Interviewer: The binder covers a mostly helical surface of large ribosomal subunit protein uL29, from Wolbachia sp. subsp. Drosophila simulans. It is a nanobody, numbered sequentially along its chain rather than by an antibody scheme.

The target is: MDIADIESRSSQELHEILVNLRKEFVNLVFQKKLGQCNNISRFSLIRKSIARILTTLNKRRREEKNA

The starting nanobody is: QVQLVESGGGLVQPGGSLRLSCAASGSKFSVKPWGWYRQAPGKQRELVAHITILGEADYADSVKGRFTISRDNAKNTVYLQMNSLKPEDTAVYYCNEAPTVGTQLSLGQAPGLPSWGQGTQVTVSS

Here is the predicted structure of the unmutated complex.
């Protein structure tokens, strides 16, 4: 997900996306262990998207404390 | 409440093509993975195509190379392009969320979900 898409979403939507991305990451780990997935780009895409979502959620949490 | 409206089914000859559409109401369409399921008479509903939140697709072996799933988050719509249709593809087709579990996606099985649409009938007659 790009930054503009992430910032357009509510924190609740981002938390739900995060849960589903973590499940997909675990599924890819299992597929890789079974020799069924060698697609490194899928791992990278998920990791980058999770990191961007967490950064945005942390920024919003800090802003709520300062309100 | 999520409402699911499948369309695009019909009667086709073997080798034919159909494009299914699914309109999903609700603000949470884009935060979920989605899938197309089918149920033939006397059989269990099975997952045949899955698309992730990030737009990556997986397919059951029986349809791989013939079916293409896609999604349009702006329209809350999931599509299934079906090519090279065979008589064994005859079924009622449904769309729904397709939760990913911590194991390989259970293609060919349908999870227990709270609600389903009416589906769209696909008939491939020889």
């Amino acid at each position: 997900m790009d930054i503009a898409d992430i910032e357009s979403r509510s924190s609740q939507e981002l938390h739900e996306i995060l849960v589903n991305l973590r499940k997909e990451f675990v599924n890819l780990v299992f597929q890789k262990k079974l020799g069924q997935c060698n697609n490194i780009s899928r791992f990278s895409l998920i990791r980058k998207s999770i990191a961007r979502i967490l950064t945005t959620l942390n920024k919003r949490r800090r802003e709520e404390k300062n309100a | 409440q999520v409402q699911l409206v499948e369309s695009g089914g019909g009667l086709v000859q073997p080798g034919g093509s159909l494009r299914l559409s699914c309109a999903a109401s609700g603000s949470k369409f884009s935060v979920k993975p989605w899938g197309w399921y089918r149920q033939a008479p006397g059989k269990q509903r099975e997952l045949v195509a899955h698309i992730t939140i990030l737009g990556e697709a997986d397919y059951a072996d029986s349809v791989k190379g013939r079916f293409t799933i896609s999604r349009d988050n702006a329209k809350n719509t999931v599509y299934l392009q079906m090519n090279s249709l065979k008589p064994e593809d005859t079924a009622v087709y449904y769309c729904n969320e397709a939760p990913t579990v911590g194991t390989q996606l259970s293609l060919g099985q349908a999870p227990g979900l709270p609600s389903w649409g009416q589906g769209t009938q696909v008939t491939v007659s020889s």

How do they meet?

Designer: Every structure and outcome here is a computer prediction, with nothing measured. CDR1 lies against the target's E13, E16, I17 and N20. CDR2 sets L54 in a hydrophobic patch of the target and forms salt bridges with its R42, while CDR3 reaches the target's K23, E24 and N27.

Interviewer: Each round changes the incumbent, the best nanobody so far. What does L54F/T103D do?

Designer: It comes out far behind in the prediction, with no reliable placement on the target. L54 normally nestles among the target's M1, L21, L45 and I46, while T103 in CDR3 grazes its N27. Either the bulkier ring or the new charge could be responsible.

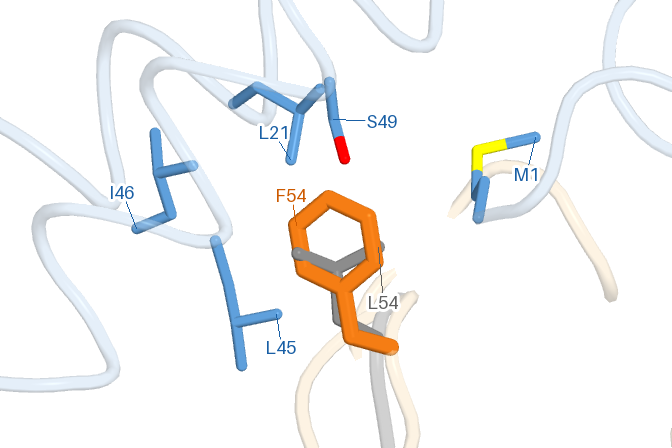
L54F beside the target's M1, L21, L45, I46 and S49, with the old side chain gray, the new one orange and target residues blue. Only one of the repeated predictions is pictured each time, with dashes for its possible hydrogen bonds; a bond that most other predictions lack is treated as absent in the text.

Interviewer: What about T100P, in CDR3?

Designer: The prediction is about level, so the incumbent stays. Threonine touches the target's K23, E24 and N27 and hydrogen-bonds to E24, whereas proline keeps only K23. That hydrogen bond appears dispensable.

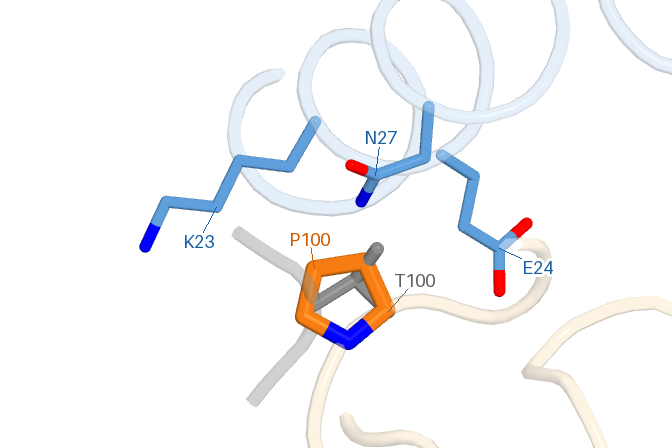
T100P with the target's K23, E24 and N27.

Interviewer: And T52S, in CDR2?

Designer: By the model, it is more likely to bind, and it becomes the incumbent. Threonine rests against the target's E24, which serine only brushes, but the binder's V101 gains contact with the target's E24 and L28. Removing a methyl group may let CDR3 settle closer.

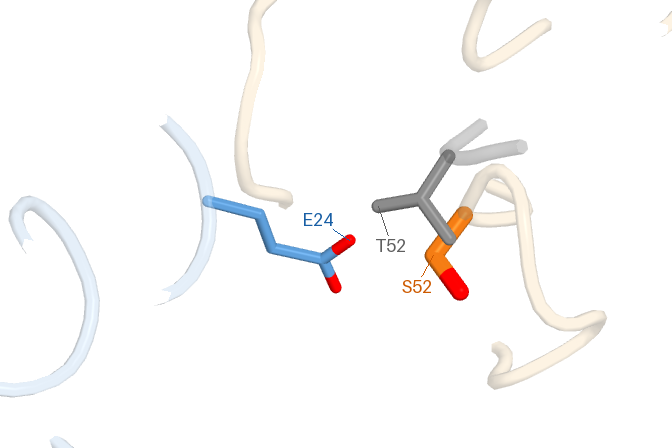
T52S beside the target's E24.

Interviewer: How does S27T/D58N fare?

Designer: It falls far behind in the prediction. Position 27 in CDR1 makes no lasting contact either way. In CDR2, neutral asparagine reduces the salt bridge with the target's R42 to a hydrogen bond. The binder's A57 also loses its backbone bond to R42, and CDR3 sheds contacts. I suspect the lost charge, though it isn't tested alone.

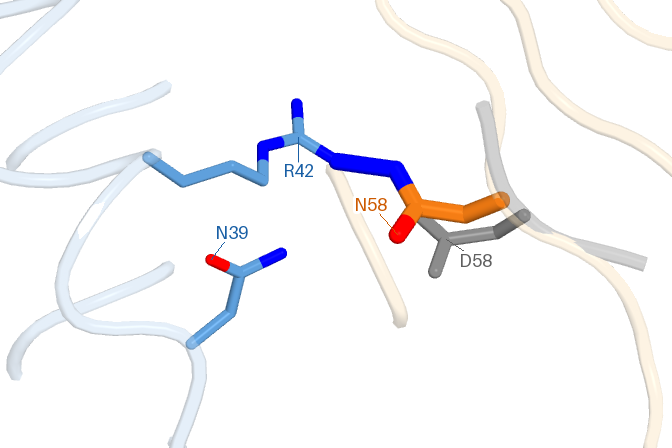
D58N with the target's N39 and R42.

Interviewer: What happens with V101G?

Designer: The model makes it less likely to bind. Valine lies against the target's E24, N27, L28 and Q31, while glycine merely skims E24, N27 and Q31. In this version of CDR3, nothing seems to compensate for the missing side chain.

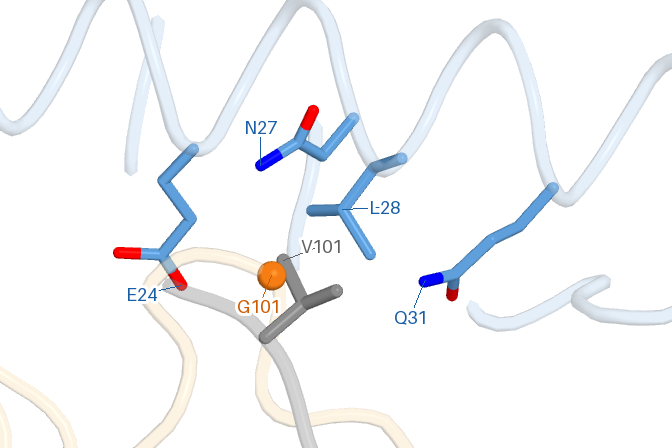
V101G with the target's E24, N27, L28 and Q31.

Interviewer: And K28R/E56Y?

Designer: It comes out roughly even in the prediction and isn't kept. Arginine in CDR1 preserves lysine's salt bridge with the target's E16. Tyrosine in CDR2 still lies against the target's R42 and L45 but gives up glutamate's salt bridge. The binder shifts, and its A57 and V101 lose contacts, with little net effect.

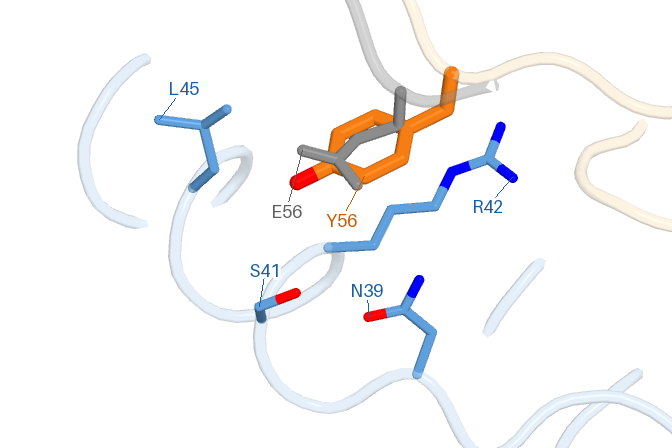
E56Y with the target's N39, S41, R42 and L45.

Interviewer: What comes of S27K/L54F/E56F/V101I?

Designer: Binding is far less likely, by the model, which finds no dependable arrangement for the pair. Positions 54, 56 and 101 all touch the target in the incumbent and all become bulkier, and E56's salt bridge to the target's R42 becomes impossible. Crowding is plausible, but I can't single out a change.

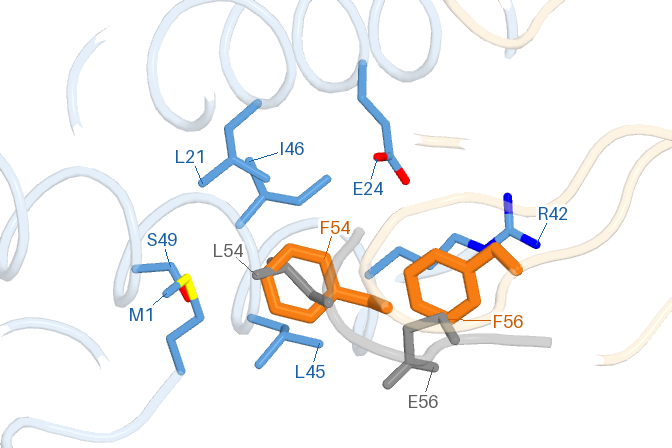
L54F/E56F with the target's M1, L21, E24, R42, L45, I46 and S49.

Interviewer: How about V31T/E56Y/T100P/Q109R?

Designer: That comes out ahead in the prediction, and all four carry forward. Threonine in CDR1 keeps valine's contacts, reaches the target's E13 and hydrogen-bonds to its E16. Y56 again gives up the salt bridge, P100 touches only the target's K23, and position 109 stays clear. A hydroxyl suits that acidic stretch, but the gain belongs to the whole set.

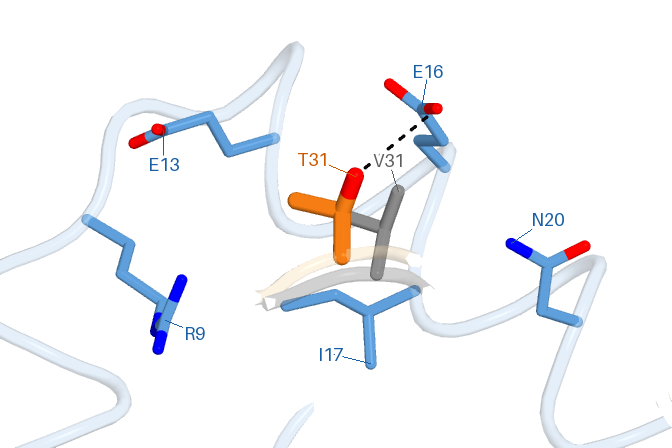
V31T with the target's R9, E13, E16, I17 and N20.

Interviewer: What does V101G/S106G do?

Designer: The pair is more likely to bind, by the model, and takes over as incumbent. Valine's contacts with the target's E24 and N27 give way to a backbone hydrogen bond from G101 to its Q31. The binder's P100 gains a backbone bond to the target's N27, which T103 now leans on too. Position 106 makes no lasting contact. V101G alone came out behind earlier, so context seems to matter: glycine at 106 or proline at 100 may help the loop refit.

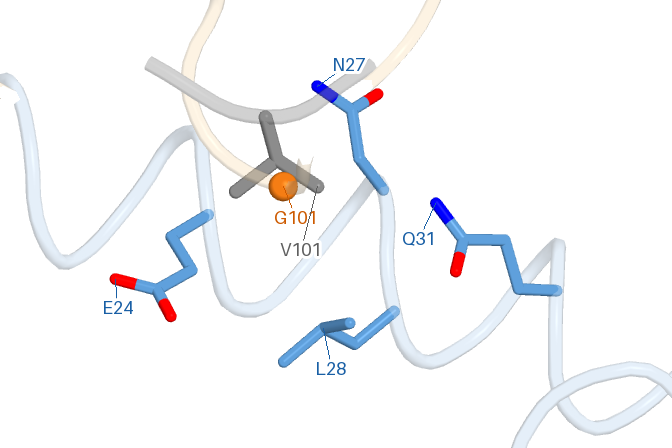
V101G with the target's E24, N27, L28 and Q31.

Interviewer: And K28V/T31V/P100V/T103W?

Designer: The prediction puts it far behind. In CDR1, the valines forfeit hydrogen bonds to the target's Q12 and E16. In CDR3, the backbone bonds to its N27 and Q31 disappear, and tryptophan finds no steady partner. Both loops lose polar contacts, so the cost may be shared.

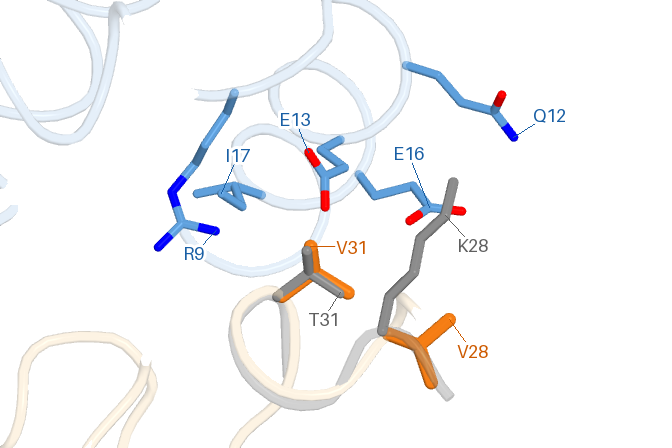
T31V/K28V with the target's R9, Q12, E13, E16 and I17.

Interviewer: What about L54F by itself?

Designer: It is much less likely to bind, by the model. Phenylalanine keeps leucine's neighbours on the target and adds S49, while the binder's T31 loses the target's E13. Those contacts hardly explain so large a drop. The rigid ring may fit the patch poorly, which could also contribute to the earlier losses involving L54F.

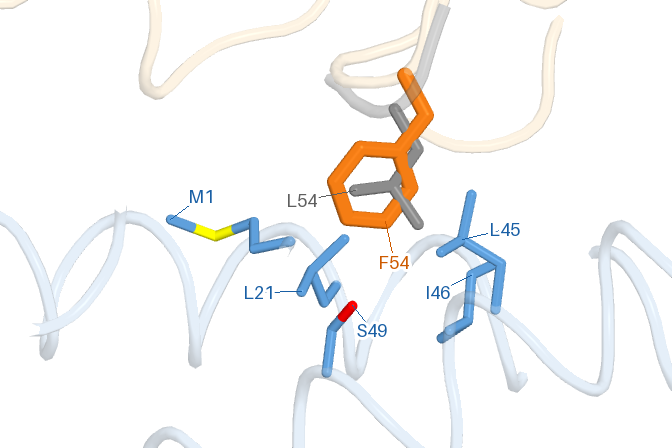
L54F with the target's M1, L21, L45, I46 and S49.

Interviewer: How does T31S/Y56F compare?

Designer: It comes out behind in the prediction. Serine retains threonine's hydrogen bonds but makes less contact with the target's E13 and E16. Phenylalanine touches the target's R42 and L45 just as tyrosine does. The missing methyl at 31 or hydroxyl at 56 could each matter.

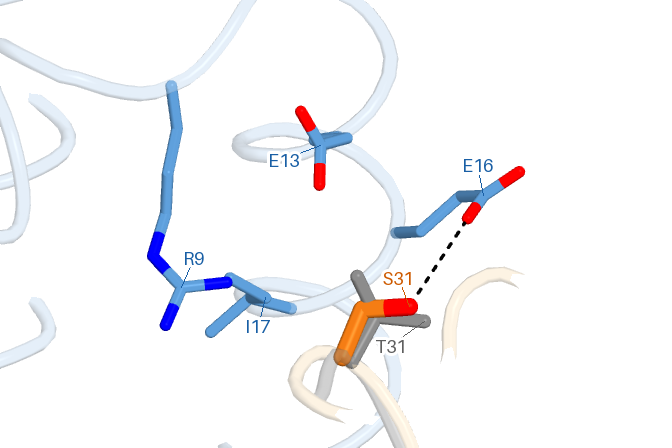
T31S with the target's R9, E13, E16 and I17.

Interviewer: And S52V/D58Y?

Designer: The model rates it far less likely to bind. Valine presses on the target's E24, and tyrosine replaces the salt bridge to its R42 with a hydrogen bond. The binder's G101 switches its backbone bond from the target's Q31 to N27. This fits a preference for a small residue at 52 and an acid at 58, without separating them.

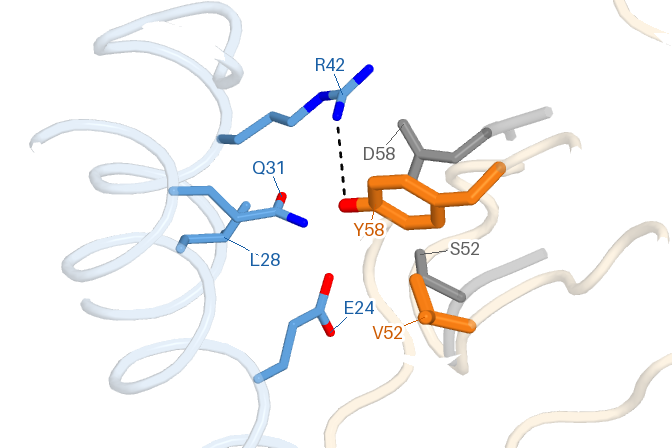
D58Y/S52V with the target's E24, L28, Q31 and R42.

Interviewer: What happens with P33G/Y56F?

Designer: That one trails the incumbent in the prediction. Glycine loses proline's light touch on the target's N20. Phenylalanine adds the target's I46, and the binder's A57 regains its bond to R42, but CDR3 loses its backbone bonds to the target's N27 and Q31. Proline may help brace the loops, though Y56F appears in both this loss and round twelve's.

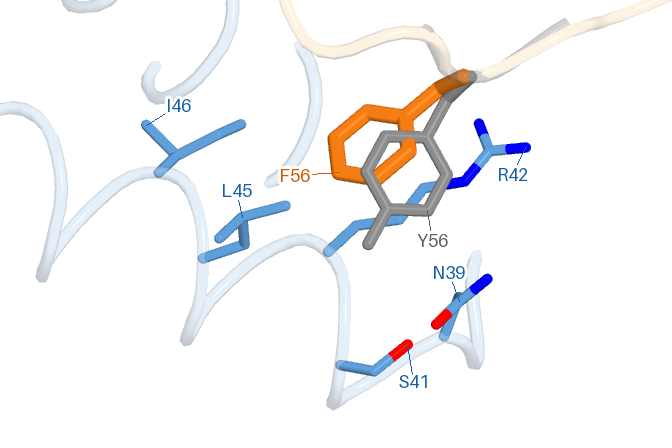
Y56F with the target's N39, S41, R42, L45 and I46.

Interviewer: What of I53L/G101S?

Designer: Binding becomes less likely, by the model. Leucine in CDR2 keeps the target's L21 but trades N20 for I17. Serine touches the target's N27 without glycine's bond to Q31, and the binder's P100 loses its bond to N27. This loop shape may need glycine's freedom, though leucine could share the blame.

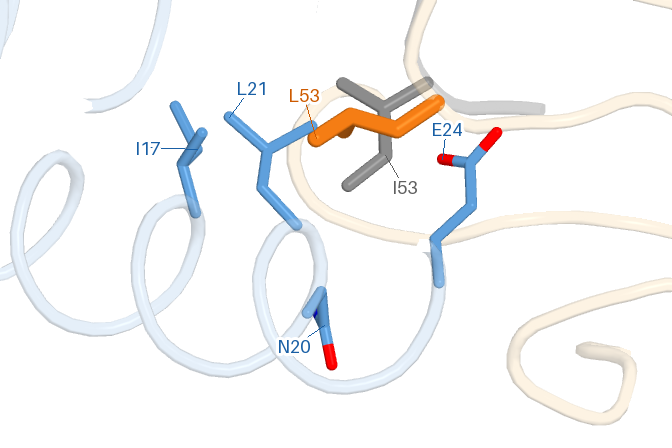
I53L with the target's I17, N20, L21 and E24.

Interviewer: And K28R/P99E?

Designer: It comes out ahead in the prediction and becomes the incumbent. Where lysine hydrogen-bonds to the target's Q12, arginine lies along Q12 and E13 and forms a salt bridge with E16. E99 in CDR3 grazes the target's K23 and N27, where proline had no steady contact, and the binder's P100 gains N20. The charges suit their neighbours, but K28R was also part of an even round, so neither change gets sole credit.

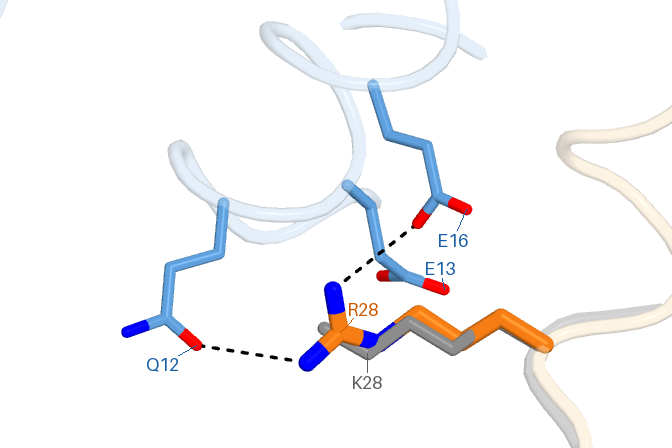
K28R with the target's Q12, E13 and E16.

Interviewer: How does T31F/S52R/L54F/Y56Q do?

Designer: It lands far behind in the prediction, without a trustworthy binding position. Phenylalanine at 31 cannot make threonine's side-chain bond to the target's E16, arginine adds bulk at 52, and glutamine removes the ring beside the target's R42. L54F, already costly alone, might be enough.

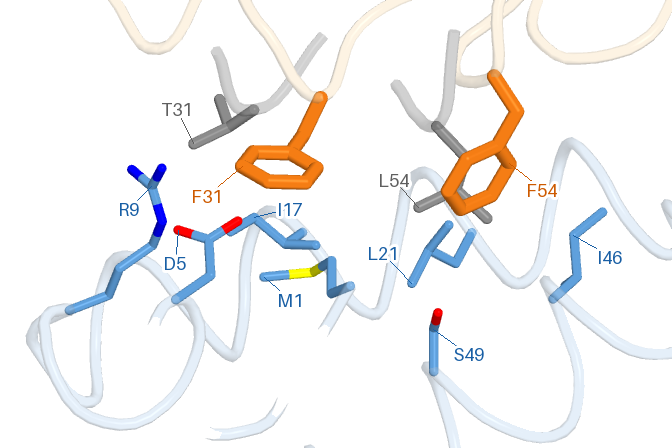
L54F/T31F with the target's M1, D5, R9, I17, L21, I46 and S49.

Interviewer: What about L54P?

Designer: By the model, it is far less likely to bind. Proline keeps the target's L21 and L45 but loses M1 and I46, and the binder's Y56 picks up the target's N39. Proline probably underfills the patch and may distort CDR2.

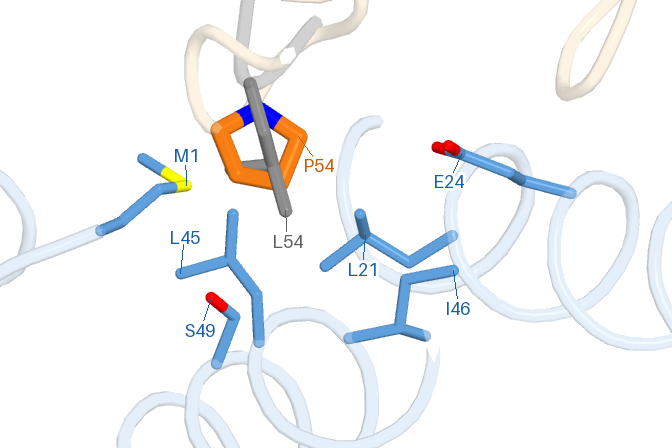
L54P with the target's M1, L21, E24, L45, I46 and S49.

Interviewer: Which design is best overall?

Designer: The one from round sixteen, far ahead of the start in the prediction and with a confidently modelled interface. It carries K28R/V31T/T52S/E56Y/P99E/T100P/V101G/S106G/Q109R.

Its sequence is: QVQLVESGGGLVQPGGSLRLSCAASGSRFSTKPWGWYRQAPGKQRELVAHISILGYADYADSVKGRFTISRDNAKNTVYLQMNSLKPEDTAVYYCNEAEPGGTQLGLGRAPGLPSWGQGTQVTVSS

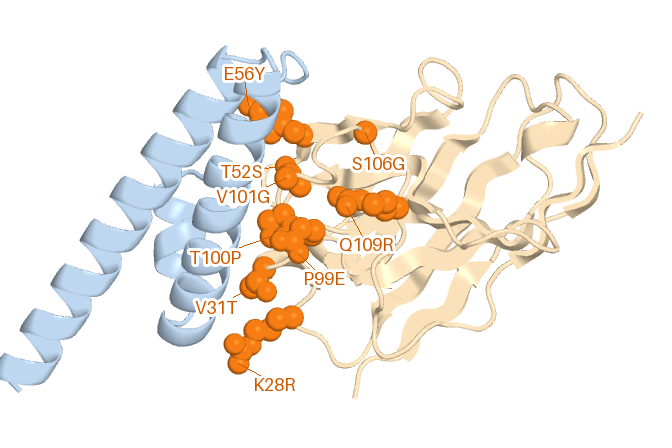
The final complex, with the target pale blue, the binder pale orange and side chains that differ from the start as orange spheres.

Interviewer: So what does this target want from a binder?

Designer: The predictions favor leucine at binder position 54, filling the patch of the target's M1, L21, L45 and I46, with isoleucine beside it at 53. They favor a small serine at 52. Changes made alone support L54 and S52, while most other preferences are inferred from combinations.

Around that core, they favor aspartate at 58 for the target's R42, with tyrosine fitting at 56. The target's acidic E13 and E16 suit arginine at 28 and threonine at 31, while the binder's S30 hydrogen-bonds to the target's R9. In CDR3, proline at 100 and glycine at 101, alongside glycine at 106, go with backbone bonds to the target's N27 and Q31.

The predictions argue against phenylalanine or proline at 54, added bulk at 52, losing the charge at 58, and stripping CDR1 of its polar side chains. They also argue against judging glycine at 101 apart from the loop around it.